Q: What is the target?

A: It is an anti-sigma factor antagonist from Spirochaetales, possibly a single domain of that protein.

Q: The target sequence is: MELKIRKQGEIYIIDVSGDMDLYNTNQLKELFMKMLAKNIERFIINLENVSYIDSSGVGTLINIFSTVKQKNLKFYLANVHGTTKKVLELTKLMGFFPIAPSVEEALGAMQ

The starting minibinder, 70 residues long, is: NSFSAAEQRYFIRRALRLFKVDIKRAAKKGKSKKELKDAIKLYRKNMKEDFGESEEVDKFLDELLEVVDQ

The two are predicted to dock like this:
């Protein structure tokens, strides 16, 4: 798993690349917690380059969104496609997350 | 603004079902019993850290651990 942070105004974009699985998903959680500690309040998780996601990856996305809701912050998933989309559909979680088709649309929804 | 207890229970149950599929797939790909048991232990730790203690989760994972051990 590779993670990159971008900033657009006060909105932070986490670009996730590779697989999200039991053995690497804590990297994303640790980054998110560090960003919270720096008082970041608006997040986009960009899944464009995610190849595969397992139950641990899904659990991390759920945990992040739950934390954002608890703290009354802003959150979007962007570019849910391919295998990631299939997993979220099969688990009936697509309607739960705020999802945008692109980072640009997620940015627009958060302005 | 936080998840309701019902919403969290819903997610946990979906995650557990997917994890069982992941374990069965790993077994078919030739992962050893030790590797599968270690994955279940790590998953249990992560679920506890992320969502807190849950008797439902522990029971599900104990049952899965028994299946793997056979």
């Amino acid at each position: 798993m590779e993670l990159k942070i971008r900033k657009q105004g006060e909105i932070y974009i986490i670009d996730v690349s590779g697989d999200m699985d039991l053995y690497n998903t804590n990297q994303l959680k640790e980054l998110f917690m560090k960003m919270l500690a720096k008082n970041i309040e608006r997040f986009i998780i960009n899944l464009e380059n995610v190849s595969y996601i397992d139950s641990s990856g899904v659990g991390t996305l759920i945990n992040i969104f739950s934390t954002v809701k608890q703290k009354n912050l802003k959150f979007y998933l962007a570019n849910v496609h391919g295998t990631t989309k299939k997993v979220l559909e099969l688990t009936k979680l697509m309607g739960f997350f705020p999802i945008a088709p692109s980072v640009e649309e997620a940015l627009g929804a958060m302005q | 603004n936080s998840f309701s207890a019902a919403e969290q229970r819903y997610f946990i149950r979906r995650a557990l079902r997917l994890f069982k599929v992941d374990i069965k797939r790993a077994a078919k790909k030739g992962k050893s019993k030790k590797e599968l048991k270690d994955a279940i232990k790590l998953y249990r730790k992560n679920m506890k850290e992320d969502f807190g203690e849950s008797e439902e989760v522990d029971k599900f994972l104990d049952e899965l651990l028994e299946v793997v051990d056979q």

Where do they meet?

A: The site is mostly helical. The binder's first helix lies along target S55, V58, I62, T91, L93 and F96, its second reaches target L22, Y23, K29 and N63, and its opening loop rests near target F65 and K69. All structures and changes in binding here come from computation, not measurement.

Q: Each variant builds on the best design so far, the baseline. What does D50N do in the binder's second helix?

A: Predicted affinity holds steady, and the baseline stays. Aspartate forms a salt bridge with target K29, whereas asparagine offers a hydrogen bond. Both keep a backbone hydrogen bond to target N63, so the charge seems dispensable.

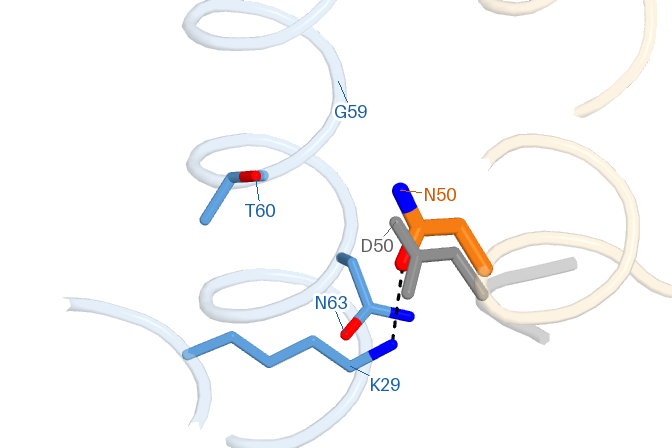
D50N near target K29 and N63, with the old side chain gray, the new one orange and target residues blue. Dashes in these pictures mark polar contacts in a single prediction; the text follows the consensus of the predictions, so the two can differ.

Q: And the neighbouring replacement, E49S?

A: It leaves predicted binding about the same and is not kept. Neither glutamate nor serine makes lasting contact with the target, which probably explains the indifference.

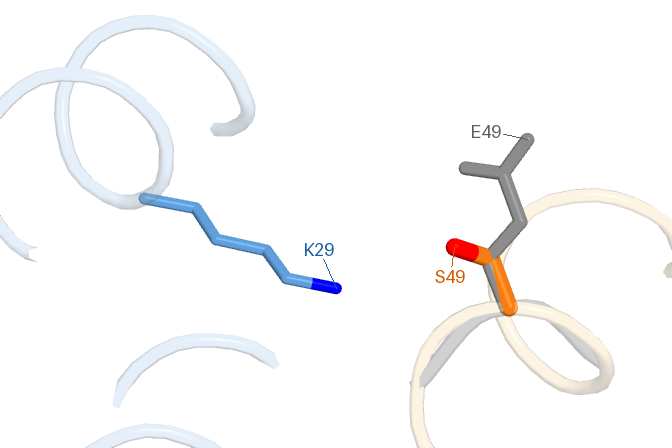
E49S, shown with target K29.

Q: What about F3H in the opening loop, with E49D?

A: The pair is predicted to weaken binding. Phenylalanine lies against target F65, S66 and K69, but the smaller, more polar histidine only grazes K69. Position 49 still makes no stable contact, so lost loop packing is the likelier cause, though F3H is not isolated.

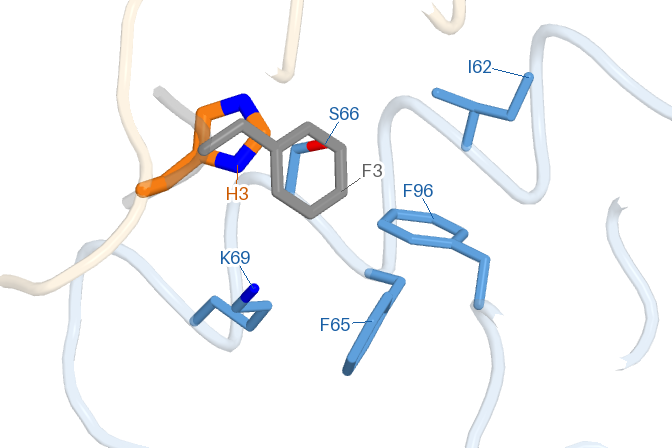
F3H beside target F65, S66 and K69.

Q: How do L42W and D50F fare in the second helix?

A: Predicted affinity falls sharply. In the baseline, leucine rests on target L22 and Y23, and aspartate pairs with target K29. The variant cannot be placed reliably on the target, so its contacts are unknown. Two bulky rings may crowd this face, but neither can be singled out.

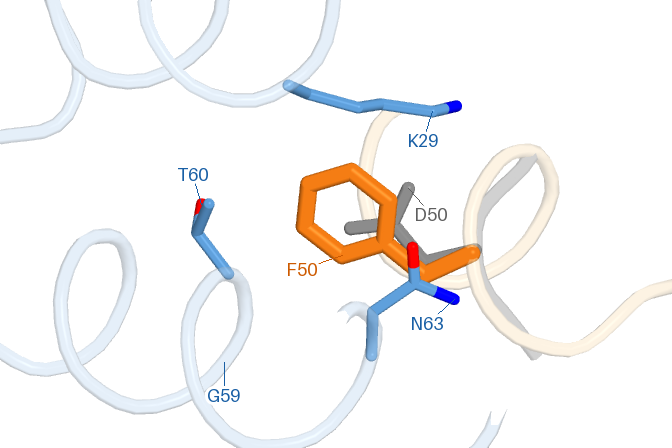
D50F with target K29, G59, T60 and N63.

Q: What happens with S2A in the loop, F11W in the first helix, and A39L and N46S in the second?

A: This variant is less likely to bind, by the model. Tryptophan keeps phenylalanine's contacts with target I62, L93 and F96 and adds F65, while leucine settles against target Y23. However, alanine gives up serine's packing on target Q70, and position 46 stays peripheral. The contacts do not reveal which replacement is responsible.

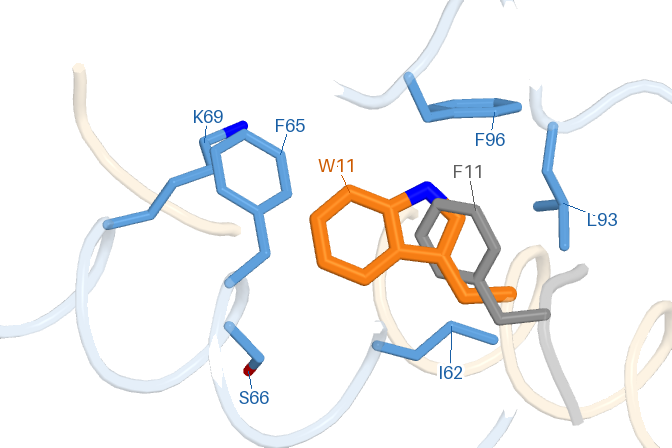
F11W among target I62, F65, L93 and F96.

Q: And Y10F with F11L, both in the first helix?

A: Predicted affinity hardly moves, so the baseline stands. Position 10 trades a hydrogen bond to the backbone of target K92 for packing on F96. Leucine at 11 keeps target I62 and F96 but loses L93, suggesting that this patch can do without a ring there.

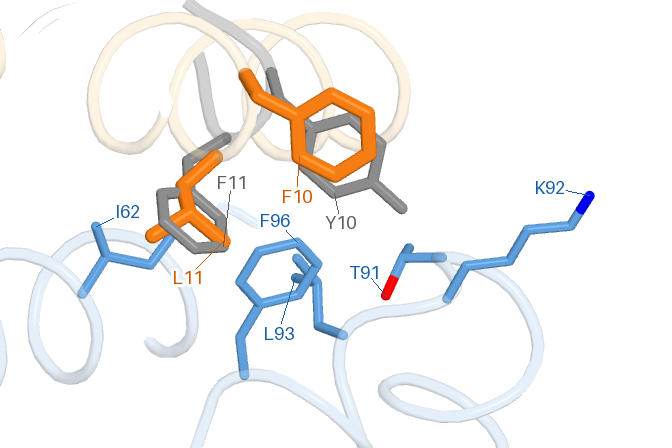
F11L and Y10F near target I62, K92, L93 and F96.

Q: What does D50Y do alone?

A: It is predicted to weaken binding. Tyrosine hydrogen-bonds to target N26 and T60 and spreads over G59, but loses the salt bridge to K29. Since asparagine gives up the charge harmlessly, the ring's bulk is the more plausible problem.

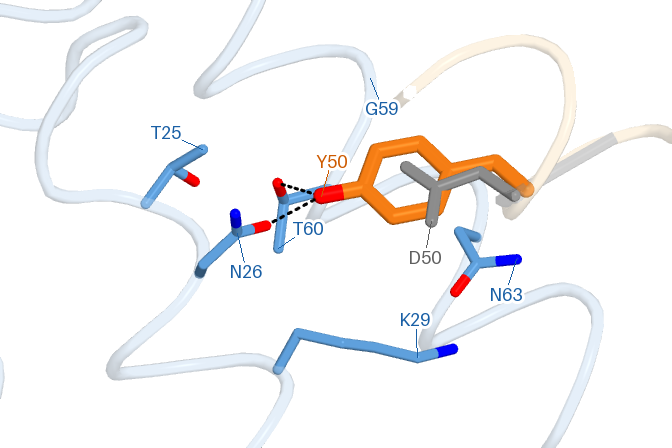
D50Y among target N26, K29, T60 and N63.

Q: How about N1E in the loop, F19H in the first helix, and L42E and D50Q in the second?

A: Predicted affinity falls. Binder E1 gains a backbone hydrogen bond with target K69, and binder H19 bonds to target S55, where phenylalanine only packs. Meanwhile, position 42 loses target Y23 and position 50 loses target K29. Those losses may outweigh the new bonds, though the four effects cannot be separated.

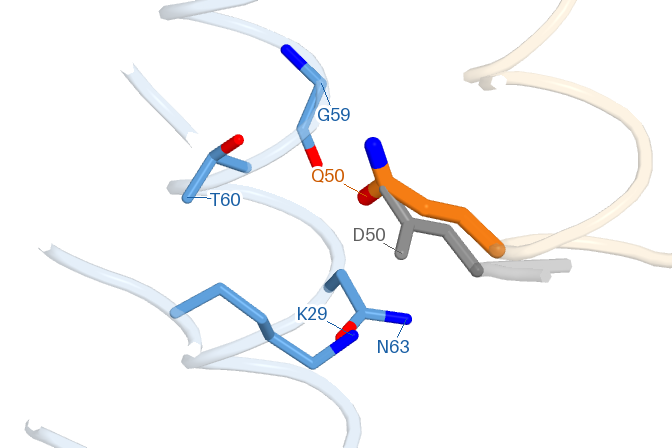
D50Q near target K29 and N63.

Q: What comes of D22E in the first helix, together with D50N?

A: Predicted affinity rises, and both replacements enter the baseline. Glutamate keeps aspartate's hydrogen bonds to target S55 and now packs against S55 and D54, despite sharing the latter's negative charge. Asparagine again bonds to target K29. Because D50N alone is neutral, glutamate's extra reach probably supplies the gain.

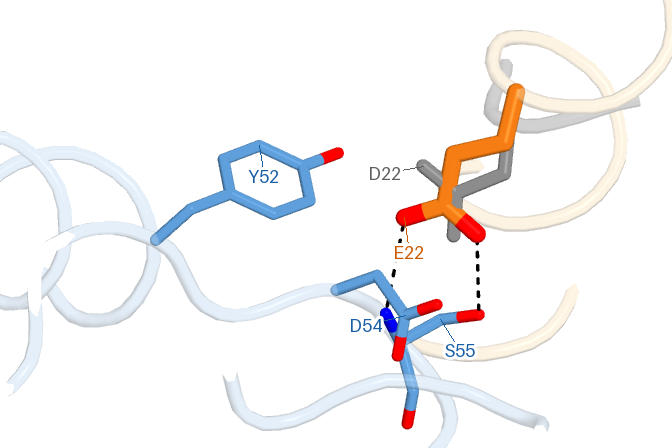
D22E beside target Y52, D54 and S55.

Q: What about Y10F, F11Y and L18Y in the first helix, with Y43M in the second?

A: By the model, this variant is far less likely to bind. Position 10 lets go of target K92, and position 11 loses target I62. Tyrosine at 18 extends beyond target S55 to D54, V87 and T91, while methionine adds target S56. Those additions could reflect crowding more than fit, but no replacement is isolated.

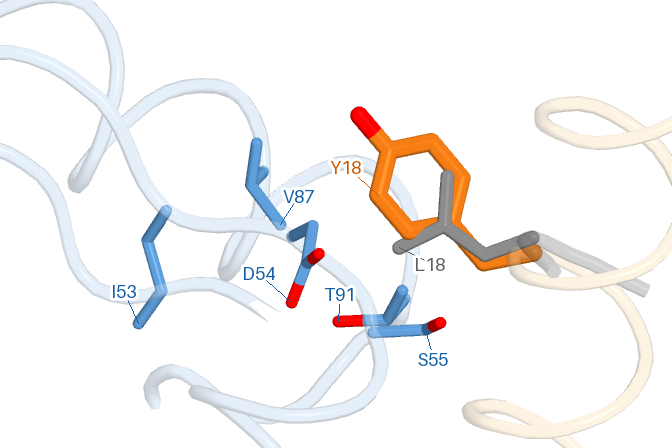
L18Y among target D54, S55, V87 and T91.

Q: And Y10H with A15W, in the first helix?

A: Together they are predicted to weaken binding greatly. Histidine loses tyrosine's contact with target K92. Where alanine just brushes target S55, tryptophan covers V58, G59 and I62, yet binder F11 loses target I62 and binder F3 loses target F65 and S66. The large ring may be displacing its neighbours.

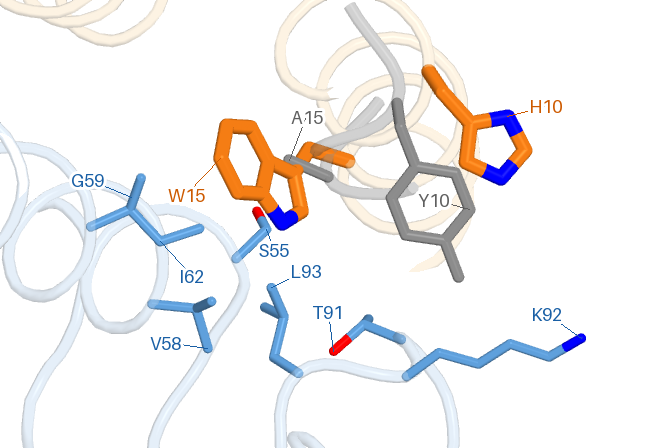
A15W and Y10H with target V58, G59, I62 and K92.

Q: What does L18H do by itself?

A: Predicted affinity falls steeply. Leucine touches target S55, and histidine touches both S55 and T91, so contacts alone do not explain it. Possibly a polar ring pays a price for shedding water that leucine avoids.

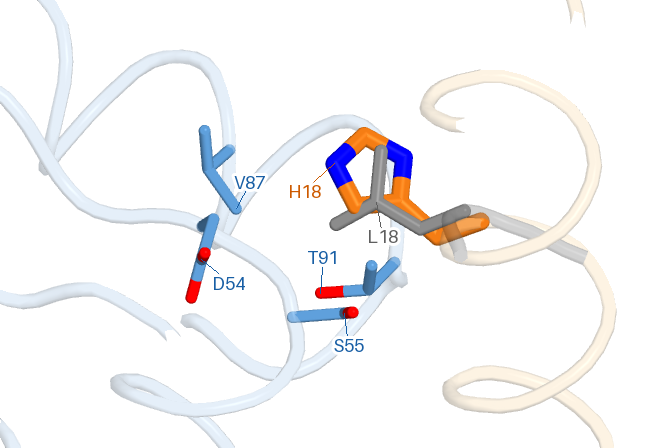
L18H near target S55 and T91.

Q: How do S2V and A15R fare?

A: Predicted binding is essentially unchanged, and neither is kept. Valine rests on target Q70, which serine only skims in this baseline. Arginine reaches target V58 and I62, presumably with its hydrocarbon stem, but binder F11 loses target I62 and binder Y43 loses target S55. The gains and losses may cancel.

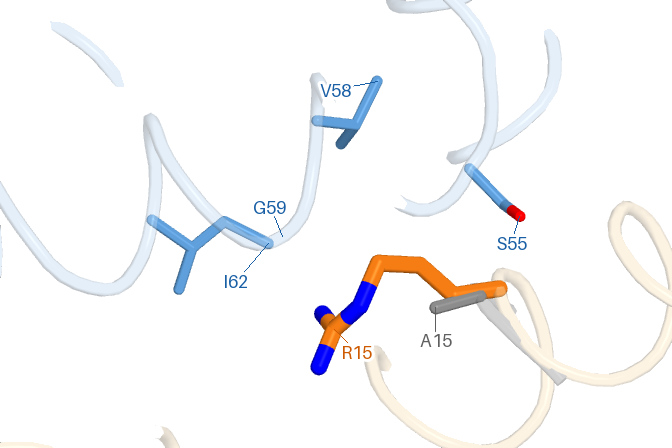
A15R beside target V58 and I62.

Q: What about F19L in the first helix?

A: It is predicted to strengthen binding greatly, and it joins the baseline. Both side chains merely graze target S55, so direct contact is no explanation. Elsewhere, binder Q8 gains a hydrogen bond to target S66 and the backbone of binder A15 gains one to target S55, while binder E22 loses one. The smaller leucine may let the helix seat differently.

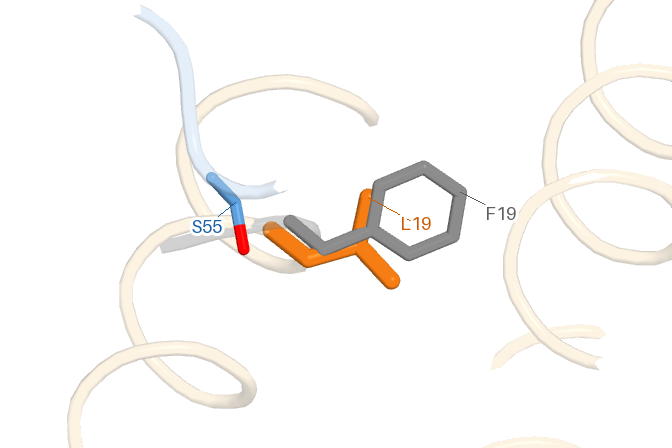
F19L beside target S55.

Q: What follows from F11Q, R14Q and A15L in the first helix, plus A39M in the second?

A: Predicted affinity rises, and all four carry forward. Leucine keeps the backbone bond to target S55 and adds packing across S55, V58, G59 and I62, a largely nonpolar surface. Binder Q11 still lies on target I62, L93 and F96. Binder Q14 rests on target T91 and L93, taking a positive charge away from target K92, and methionine packs against target L22. Any of these could contribute.

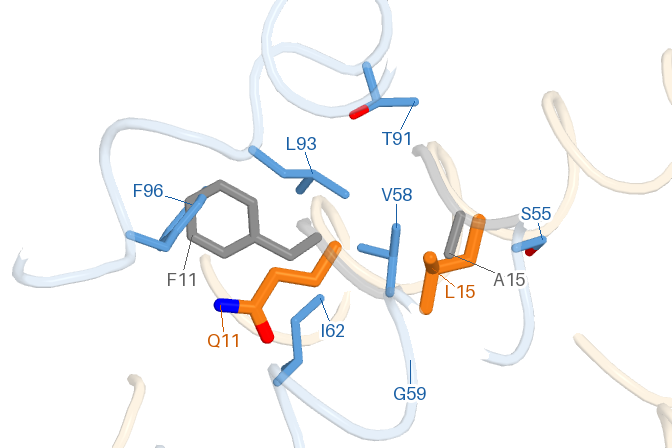
F11Q and A15L with target S55, V58, I62, L93 and F96.

Q: What if position 50 reverts, with N50D?

A: Predicted affinity stays level, so asparagine remains. The hydrogen bond to target K29 becomes a salt bridge again, and the backbone bond to target N63 persists. Either short polar side chain appears to serve.

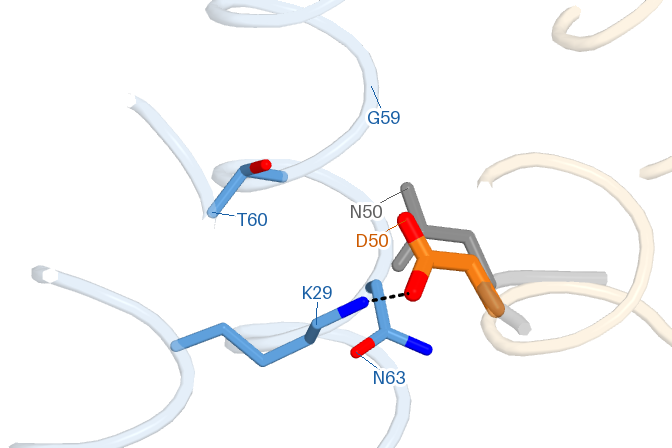
N50D near target K29 and N63.

Q: And F3I with Y43M?

A: The model makes this variant less likely to bind. Isoleucine keeps target S66 and F96 but misses F65 and K69. Methionine holds target L22 but lacks tyrosine's packing and hydrogen bond at target S55. The loss of either ring could be responsible.

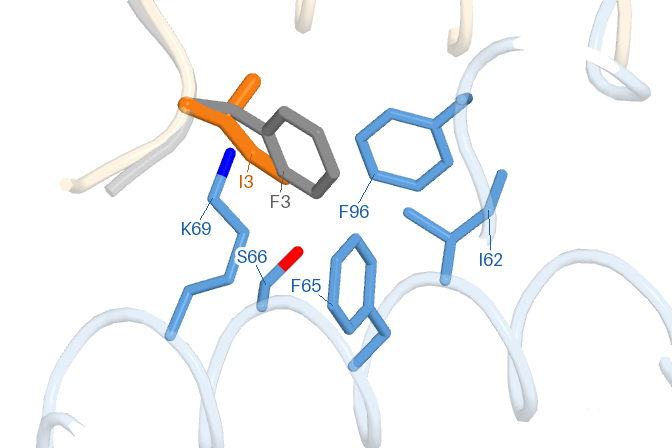
F3I among target F65, S66, K69 and F96.

Q: What does Q14E do in the first helix?

A: Predicted affinity falls. Glutamate keeps target T91 but loses L93, and binder Y10 shifts from target L93 and F96 toward K92. Since glutamate and glutamine are nearly the same size, a charge beside this hydrophobic patch is the likely cost.

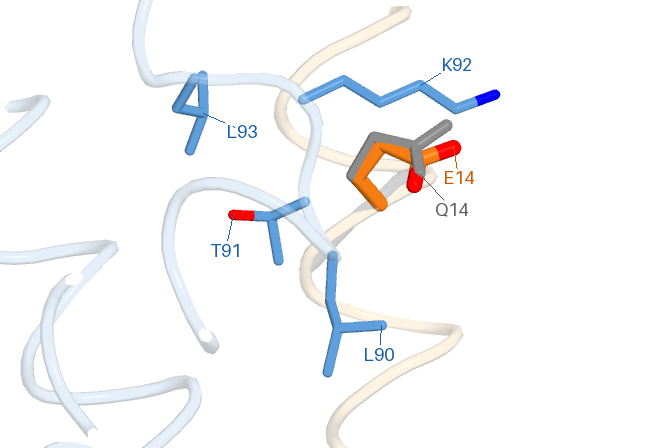
Q14E beside target T91, K92 and L93.

Q: And L18D, a turn further along?

A: It is predicted to weaken binding severely. Leucine lies against target S55 and T91, which aspartate scarcely reaches, and nearby target D54 may repel the new charge. Taken with L18H, this suggests that the position needs a nonpolar side chain.

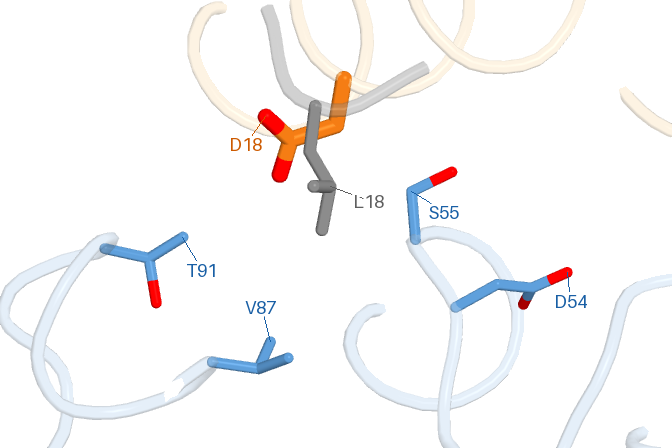
L18D with target D54, S55 and T91.

Q: Which design comes out best overall?

A: It is the one carrying F11Q, R14Q, A15L, F19L, D22E, A39M and D50N. Its predicted affinity is far above that of the start, and its interface is modelled with confidence.

Its sequence is: NSFSAAEQRYQIRQLLRLLKVEIKRAAKKGKSKKELKDMIKLYRKNMKENFGESEEVDKFLDELLEVVDQ

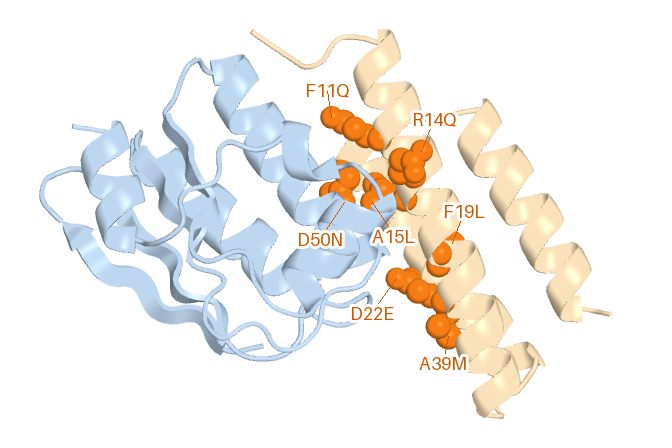
The final complex, with the target pale blue, the binder pale orange and side chains that differ from the start as orange spheres.

Q: What does this target want from a binder?

A: The predictions favor leucines on the first helix around target S55. The evidence is clearest at binder positions 18 and 19, while L15 covers target V58, G59 and I62 but arrives with other replacements. Glutamate appears to suit binder position 22, reaching the backbone of target S55, and neutral glutamines fit at binder positions 11 and 14, beside target L93.

Around that core, the favored design keeps aromatic F3 against target F65 and K69, and sets binder M39, L42 and Y43 over the target's L22 and Y23 loop. Binder F51 covers target G59 and I62, and a short aspartate or asparagine at position 50 meets target K29 and N63.

The predictions disfavor polar side chains at binder position 18, glutamate at 14 and large rings at 50. Less certainly, they argue against tryptophan at 15 and against replacing F3 or Y43. Extra contacts alone are a poor guide, since several bulkier variants touch more of the target while predicted affinity falls.